The target is a head-tail adaptor protein from Massilia, with the sequence: MMNDRITLQRREAGEDRIGQPTQTWVDLAAVWAHVKFQTGAEAIRANAETSVVKASIRIRARQDVDAGMRAKFKTWLFEIKAPPLPDDRDPRFMFLVCEAVK

The starting binder is a nanobody (VHH), numbered sequentially along its chain rather than by an antibody scheme: QVQLVESGGGLVQAGGSLRLSCAASGNLFRLKVLGWYRQTPGSQRELVATINVGRRSPAGNTNYVDSVKGRFTISGDNAKNTVYLQMSSLKPEDTAVYYCNLLDFDSDSFGWGAYWGQGTQVTVSS

The two are predicted to dock like this:
Amino acid sequence: MMNDRITLQRREAGEDRIGQPTQTWVDLAAVWAHVKFQTGAEAIRANAETSVVKASIRIRARQDVDAGMRAKFKTWLFEIKAPPLPDDRDPRFMFLVCEAVK
Amino acid sequence: QVQLVESGGGLVQAGGSLRLSCAASGNLFRLKVLGWYRQTPGSQRELVATINVGRRSPAGNTNYVDSVKGRFTISGDNAKNTVYLQMSSLKPEDTAVYYCNLLDFDSDSFGWGAYWGQGTQVTVSS
């Protein structure tokens, strides 16, 4: 079920008024998704730290998403931690593995 | 639980070749990203190459850092849960500890975890 709305963001390089390099986040796309937060049991099985909020996000497959990009969902801001994983049961979709940014 | 075993490191002359292997064992899910990272003392661990490994796609999608493109090749054997890094035209600046990394994803529960090997030393002499 893809009932969640997320905004994908990418980093864009630039300069401020005095010529110093900057990095800004720009919206790439708003897409439908299935957002699922990782539970404590799944975190323990994965040997992950339970203090970090993790999620996986299923979206329709696209080629312009990569590790280091972000996904906004409600008040959450997630960093995409790995290259997208094609869903091998249904190649029209892919998964984003994410950690919340503070 | 999940274990990663690296092998194939060692000492090699500049211009030479090495093949690293990383075998993953334990209760693994169907979708995996396997990769190699490297680290020199005093530096951050650097991505070298990754490969997406699914049950239907043994070739998978690969990614390389620019400094190794054309010299290193990552490949996988999904049946053995093993990833290889073929390194050729080695340079002294390739000297580092090489770490295997596994991202293991369960498409049914959406759970995921990340695992690291203990590393294997690669030393390239001039």

The site on the target spans strands and loops. The strands contribute His34, Lys36, Lys54 to Ser56, Arg58, Phe95 and Val97 to Glu99, while the loops supply Gln38, Lys81 to Pro86, Asp88, Arg89 and Pro91. The nanobody meets it mostly through CDR3, with help from CDR1 and CDR2.

Structures and outcomes alike come from computer modelling and scoring of the interface, with nothing measured in the laboratory. Each design makes changes to the best binder so far, the incumbent, and is compared with it.

What does Gly111Thr + Gly113Lys do in CDR3? The design scores above the start and becomes the incumbent. Gly111 only grazes the target's Gln38 and Glu42, whereas threonine has a side chain to rest against Gln38. Gly113 brushes the target's Ala46, and Lys113 finds no lasting partner. The new contact or a stiffer loop may help, but the two changes cannot be credited separately.

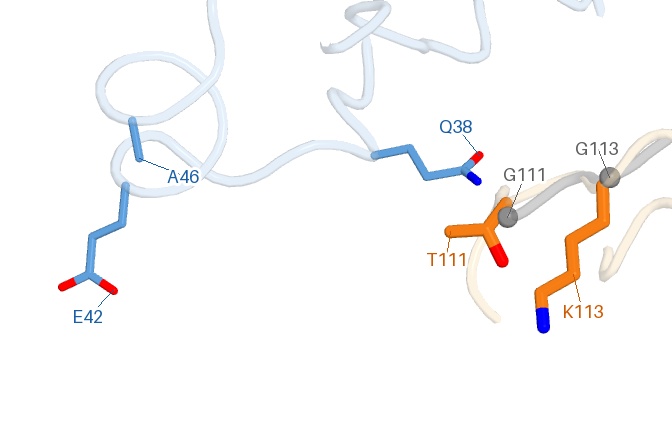
Gly111Thr + Gly113Lys near the target's Gln38, Glu42 and Ala46, with old side chains gray, new ones orange and target residues blue. Here and below, any dashes link polar atoms that lie close in one sampled model; the text counts only contacts that most of the models share.

How does Thr111Glu compare? It is predicted to be neutral, so threonine stays. Glutamate lies against the target's Gln38 just as threonine does, and its charge gains no evident partner.

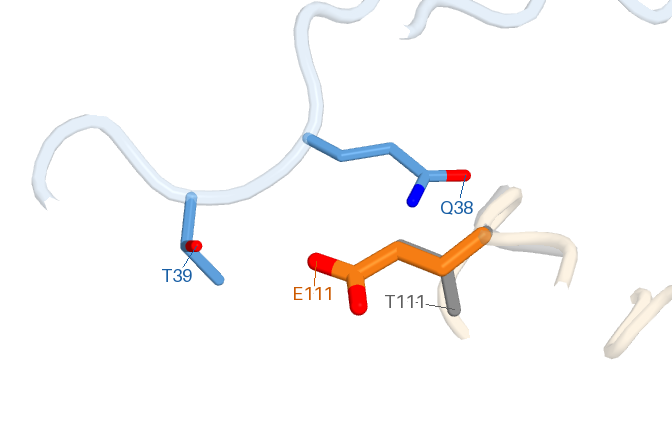
Thr111Glu beside the target's Gln38 and Thr39.

What follows from Asp108Gly, also in CDR3? The change is predicted to be harmless, and the incumbent stands. Aspartate's salt bridge to the target's Arg89 disappears, while the binder's Ser109 gains a backbone hydrogen bond to target Lys36 and Phe110 reaches target Ser56 and Ile57. Either the bridge is worth little or these gains offset it.

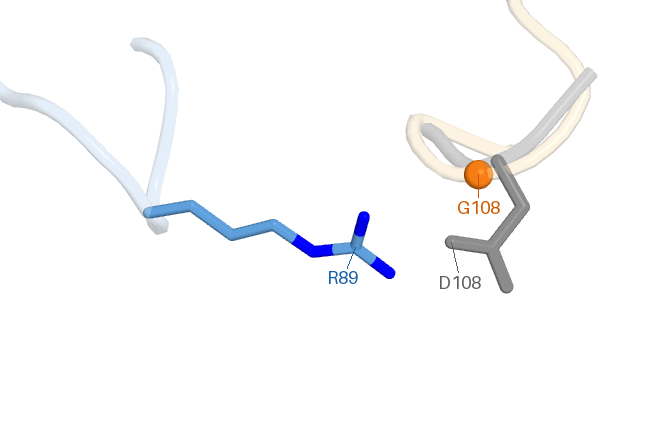
Asp108Gly with the target's Arg89.

What happens with Trp112Leu in CDR3? The design scores far below the incumbent and is dropped. Tryptophan sits against the target's Lys54, Val97, Cys98 and Glu99 and hydrogen-bonds to the backbone of Ala55. With leucine, the model cannot place the binder reliably. Leucine is hydrophobic too, but it probably lacks the breadth, and the ring NH, that this spot favors.

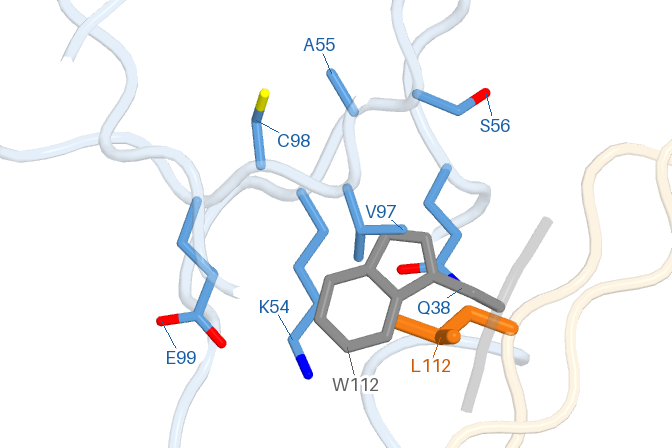
Trp112Leu among the target's Gln38, Lys54, Ala55, Val97, Cys98 and Glu99.

How does Arg30Lys + Arg55Leu + Phe105Arg + Phe110Ile fare, spanning all three CDRs? By the model it is much less likely to bind, and it is discarded with no dependable pose. In the incumbent, Arg30 sits near the like-charged target Arg89 and Arg55 skims target Asp88. Phe105 covers the target's Ser56, Leu85, Phe95 and Val97, and Phe110 meets its His34, Lys36 and Phe95. Losing both rings and putting a charge on a hydrophobic patch is a plausible cause, though no change is isolated.

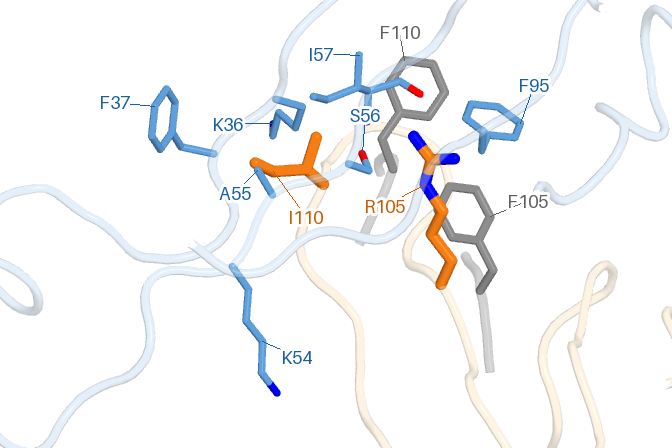
Phe110Ile and Phe105Arg, overlaid on the earlier pose, near the target's Lys36, Ser56 and Phe95.

What is the effect of Ser109Gly in CDR3? It is predicted to be strongly deleterious, so serine remains. Serine has only a glancing contact with the target's Lys36, yet the glycine design has no trustworthy pose. The contacts do not explain this. Perhaps glycine here loosens the backbone that positions the neighboring Phe110.

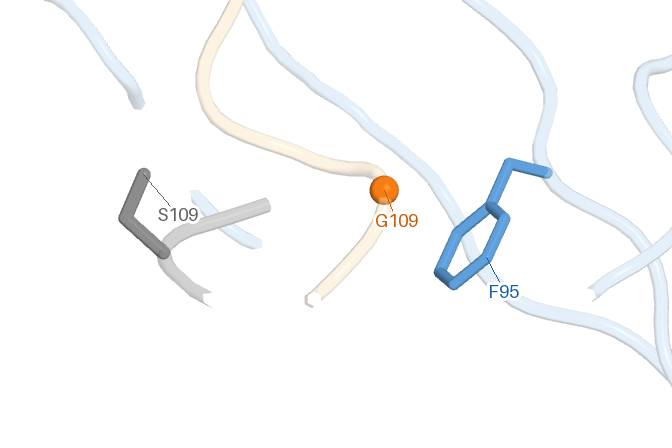
Ser109Gly, overlaid on the earlier pose, with the target's Phe95.

And Phe110Trp? This design is predicted to bind better and takes over as incumbent. Tryptophan keeps phenylalanine's contacts with the target's His34, Lys36 and Phe95, along with the backbone hydrogen bond to Ser56, and now also presses against Ser56 and Arg58. The larger ring seems to cover more of these strands, and aromatic faces pair well with lysine and arginine side chains.

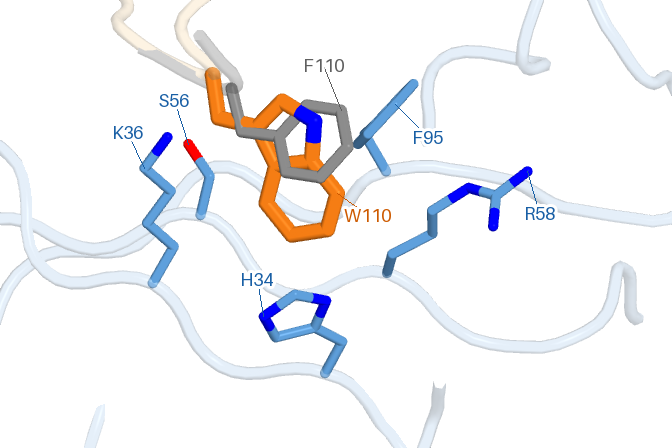
Phe110Trp among the target's His34, Lys36, Ser56, Arg58 and Phe95.

Where does Arg30Phe + Leu31Ile + Phe105Ile + Asp108Ser land? It scores below the incumbent and is set aside. The pose shifts, and salt bridges vanish from Arg30 to target Asp88 and from Asp108 to target Arg89. Ile31 keeps the target's Leu85 but loses Asp88, while Ile105 touches Leu85 instead of Phe95 and Val97. Since Asp108 was dispensable earlier, suspicion falls more on the other changes, including the lost ring at 105.

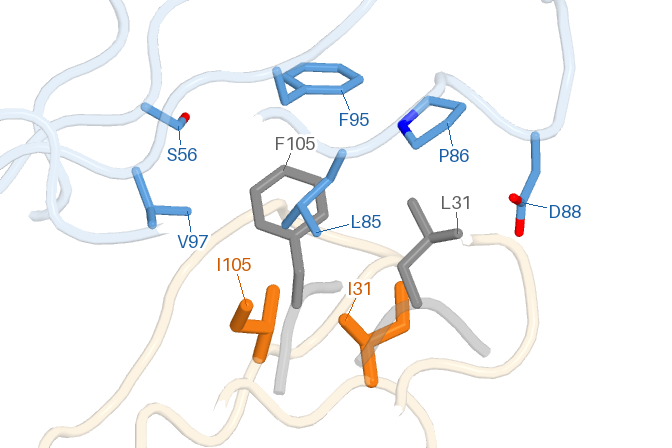
Phe105Ile and Leu31Ile near the target's Leu85, Asp88, Phe95 and Val97.

What does the CDR3 pair Ser107Gln + Trp112Met bring? The combination is predicted to be harmful and is not kept. Where serine hardly reaches the target, glutamine hydrogen-bonds to its Asp87 and the backbone of Asp88. Methionine, however, retains only the contact with target Val97 and the backbone bond to Gln38, giving up Lys54, Ala55, Lys81, Cys98 and Glu99. Given the leucine result, the missing tryptophan probably outweighs glutamine's gains.

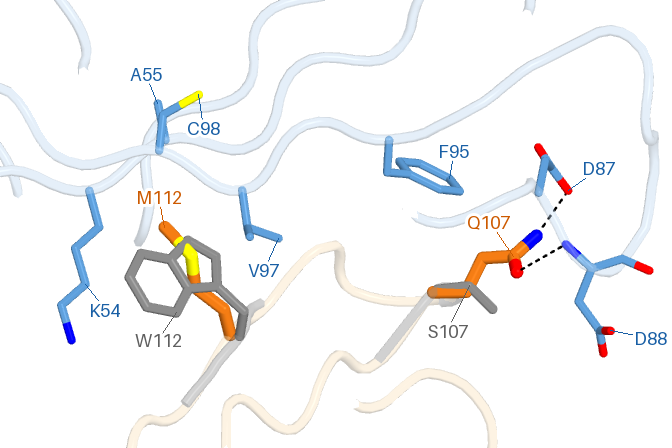
Trp112Met and Ser107Gln with the target's Lys54, Ala55, Asp87, Asp88 and Val97.

What comes of Asn52Val in CDR2? It is predicted to be beneficial and is carried forward. Asparagine hydrogen-bonds to the backbone of the target's Pro84, whereas valine only lightly touches the stretch from Pro83 to Pro86. The contacts alone do not account for the gain. That stretch is all proline and leucine, so a small nonpolar neighbor may suit it better than an amide that must shed water.

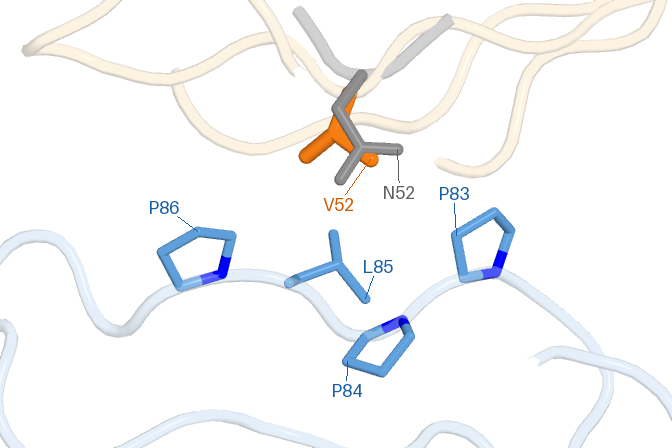
Asn52Val beside the target's Pro83, Pro84, Leu85 and Pro86.

How does Arg55Lys + Arg56Lys + Asp108Asn + Ser109Asn turn out? It scores about level with the incumbent, which stays. In CDR2, position 55 loses a faint contact with target Asp88, and position 56 trades target Pro91 for a hydrogen bond to the Asp88 backbone. Asn108 gives up the salt bridge to target Arg89, Asn109 bonds through its backbone to target Lys36, and the binder's Arg30 bridges to Asp88. These polar exchanges appear to balance out.

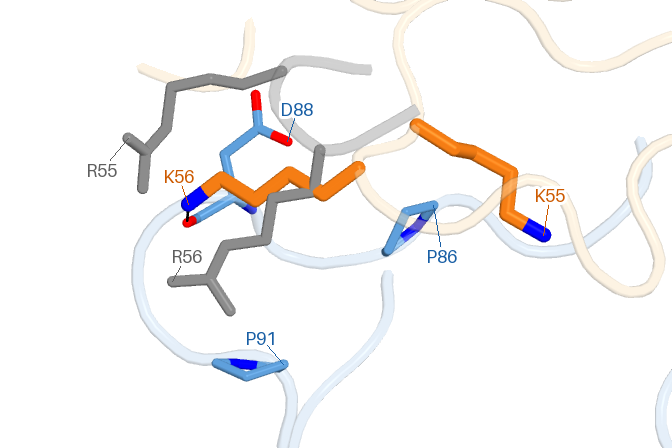
Arg56Lys and Arg55Lys near the target's Pro86, Asp88 and Pro91.

What about Leu103Trp + Thr111Met in CDR3? The pair is predicted to be neutral and is not adopted. Trp103 adds the target's Lys81 and Ala82 to leucine's contact with Val97, but the binder's Trp112 loses Lys81. Methionine meets target Gln38 as threonine does. The extra bulk may partly redistribute contact rather than add to it.

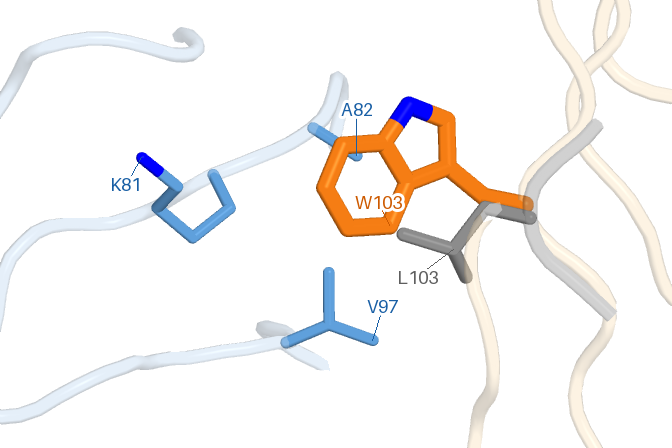
Leu103Trp with the target's Lys81, Ala82 and Val97.

What results from Ser57Ile + Leu103Ile + Ser107Asp + Thr111Gly? By the model this design is more likely to bind, and it replaces the incumbent. Ile57 in CDR2 just reaches the target's Pro86, where serine had no steady partner, and position 103 moves from target Val97 to Ala82. Asp107 makes a backbone hydrogen bond to target Arg89, despite lying near the like-charged Asp88. Gly111 gives up most contact with target Gln38.

Elsewhere, the binder's Lys32 settles on target Leu85 and forms a salt bridge with Asp88, and Val52 meets Pro83, while binder Leu31 and Val33 leave Leu85. This reseating may underlie the gain, but no single change can claim it.

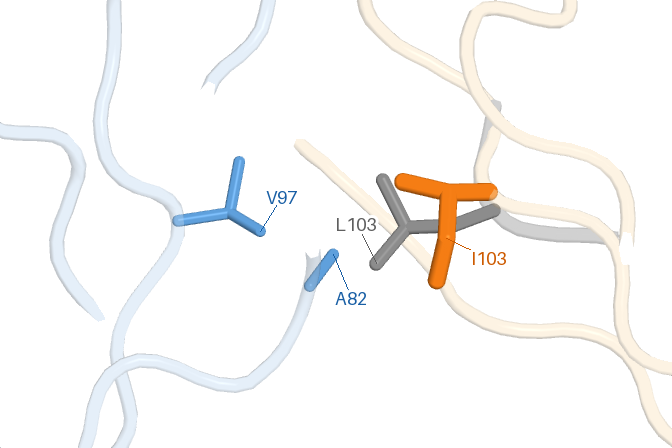
Leu103Ile beside the target's Ala82 and Val97.

What does Asp108Asn do on its own? It is predicted to make little difference, and aspartate is retained. The salt bridge with the target's Arg89 becomes a hydrogen bond, and the binder's Asp107 loses its backbone bond to that arginine. Once again, the charge at 108 seems optional.

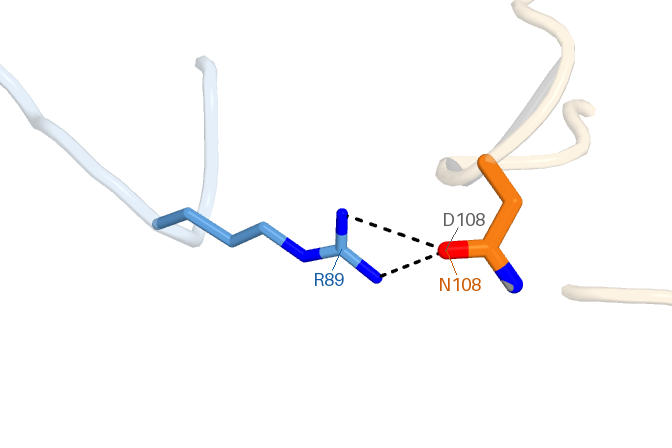
Asp108Asn with the target's Arg89.

How does Gly54Ala in CDR2 fare? The design is predicted to bind worse, so glycine stays. Both residues merely graze the target's Asp88. However, the binder's Lys32 loses target Leu85 and its bridge to Asp88, and Val52 loses Pro83, while binder Leu31 and Val33 return to Leu85. The added methyl, or alanine's narrower range of backbone angles, may disturb how these loops sit.

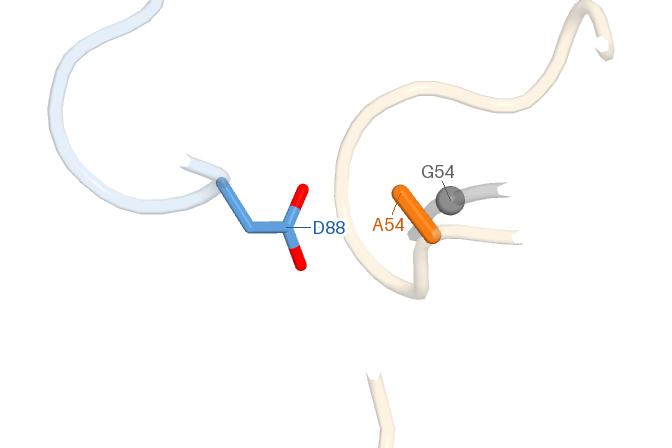
Gly54Ala near the target's Asp88.

What is the outcome of Phe105Pro? It scores far below the incumbent and is rejected. Phenylalanine lies across the target's Leu85, Phe95 and Val97, and with proline no credible pose emerges. Proline removes the aromatic ring and constrains the CDR3 backbone, and either could be responsible.

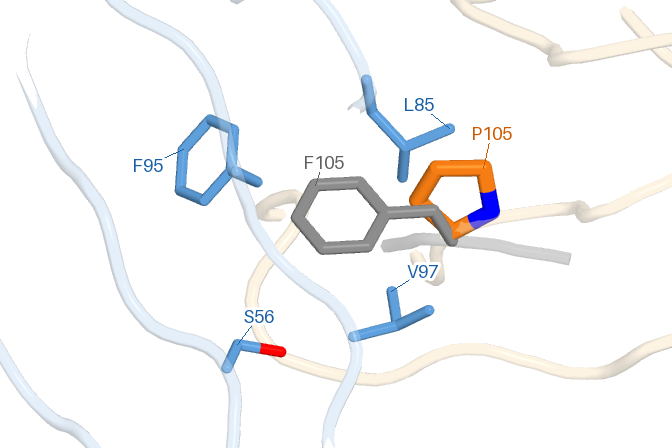
Phe105Pro with the target's Ser56, Leu85, Phe95 and Val97.

What happens with Val33Trp in CDR1? It is predicted to be deleterious, and valine is kept. Tryptophan extends valine's contact with target Pro83 to Ala82 and Leu85. Yet the binder's Lys32 again loses Leu85 and the Asp88 salt bridge, and Val52 loses Pro83. The large ring seems to gain its contacts at its neighbors' expense.

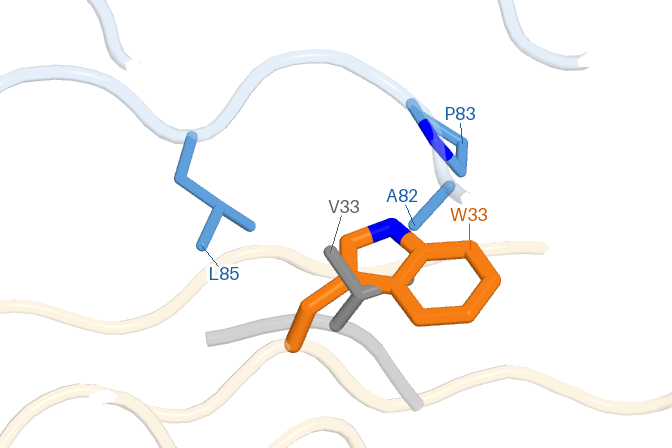
Val33Trp beside the target's Ala82, Pro83 and Leu85.

How does Lys32Ala + Arg56Tyr compare? The design is predicted to bind worse, and the incumbent holds. Alanine scarcely reaches the target's Leu85 and cannot form lysine's salt bridge to Asp88. Tyrosine loses arginine's hydrogen bond to the Asp88 backbone. Both changes remove positive charge near an acidic residue, a plausible cost, although their shares are unknown.

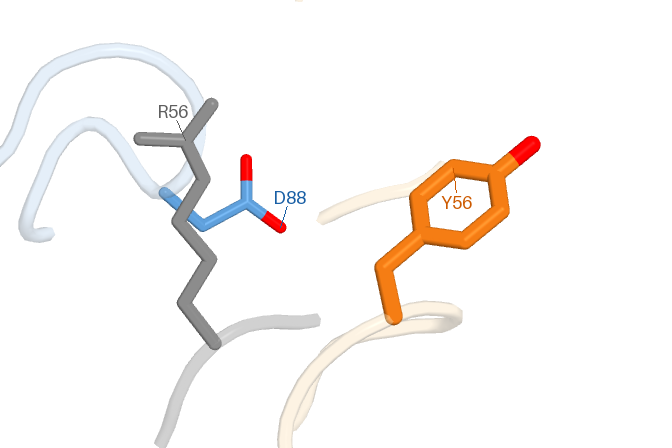
Arg56Tyr near the target's Asp88, with the old binder overlaid on the new pose.

The best design overall carries Asn52Val + Ser57Ile + Leu103Ile + Ser107Asp + Phe110Trp + Gly113Lys, with position 111 back at glycine. It scores far above the start, and its interface is predicted with confidence. Its sequence is: QVQLVESGGGLVQAGGSLRLSCAASGNLFRLKVLGWYRQTPGSQRELVATIVVGRRIPAGNTNYVDSVKGRFTISGDNAKNTVYLQMSSLKPEDTAVYYCNLIDFDDDSWGWKAYWGQGTQVTVSS

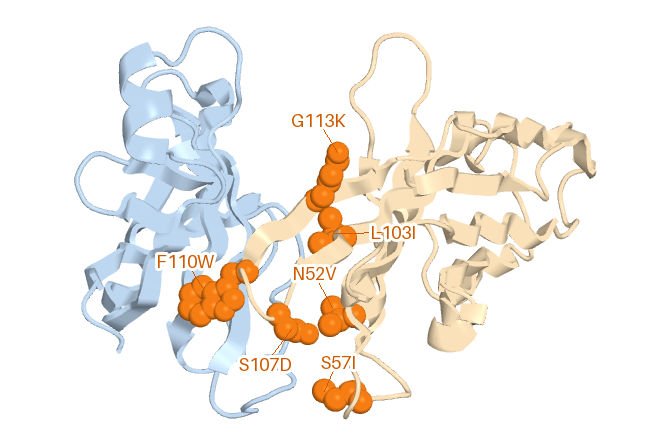
The final complex, with the target pale blue, the binder pale orange and side chains that differ from the start as orange spheres.

The predictions favor a binder that lays large aromatic side chains from CDR3 across the target's strands. Phe105 covers the hydrophobic patch of target Leu85, Phe95 and Val97. Trp110 meets target His34, Lys36, Arg58 and Phe95. Trp112 spans target Lys54, Lys81 and Val97 to Glu99, with hydrogen bonds to the target backbone. Every design that puts a nonaromatic residue at one of these positions scores lower.

Along the target's proline-rich loop, the model prefers modest nonpolar side chains, as at binder Val33 and Val52. It also appears to favor Lys32 lying on target Leu85 and pairing with Asp88, an arrangement lost in several lower-scoring designs. Binder positions 108 and 111 are tolerant, and tryptophan at 103 brings no evident benefit. The choices to avoid, by these predictions, are glycine at 109, alanine in place of Gly54, tryptophan at 33, removing the positive charges at 32 and 56 together, and above all giving up the aromatic rings at 105, 110 and 112.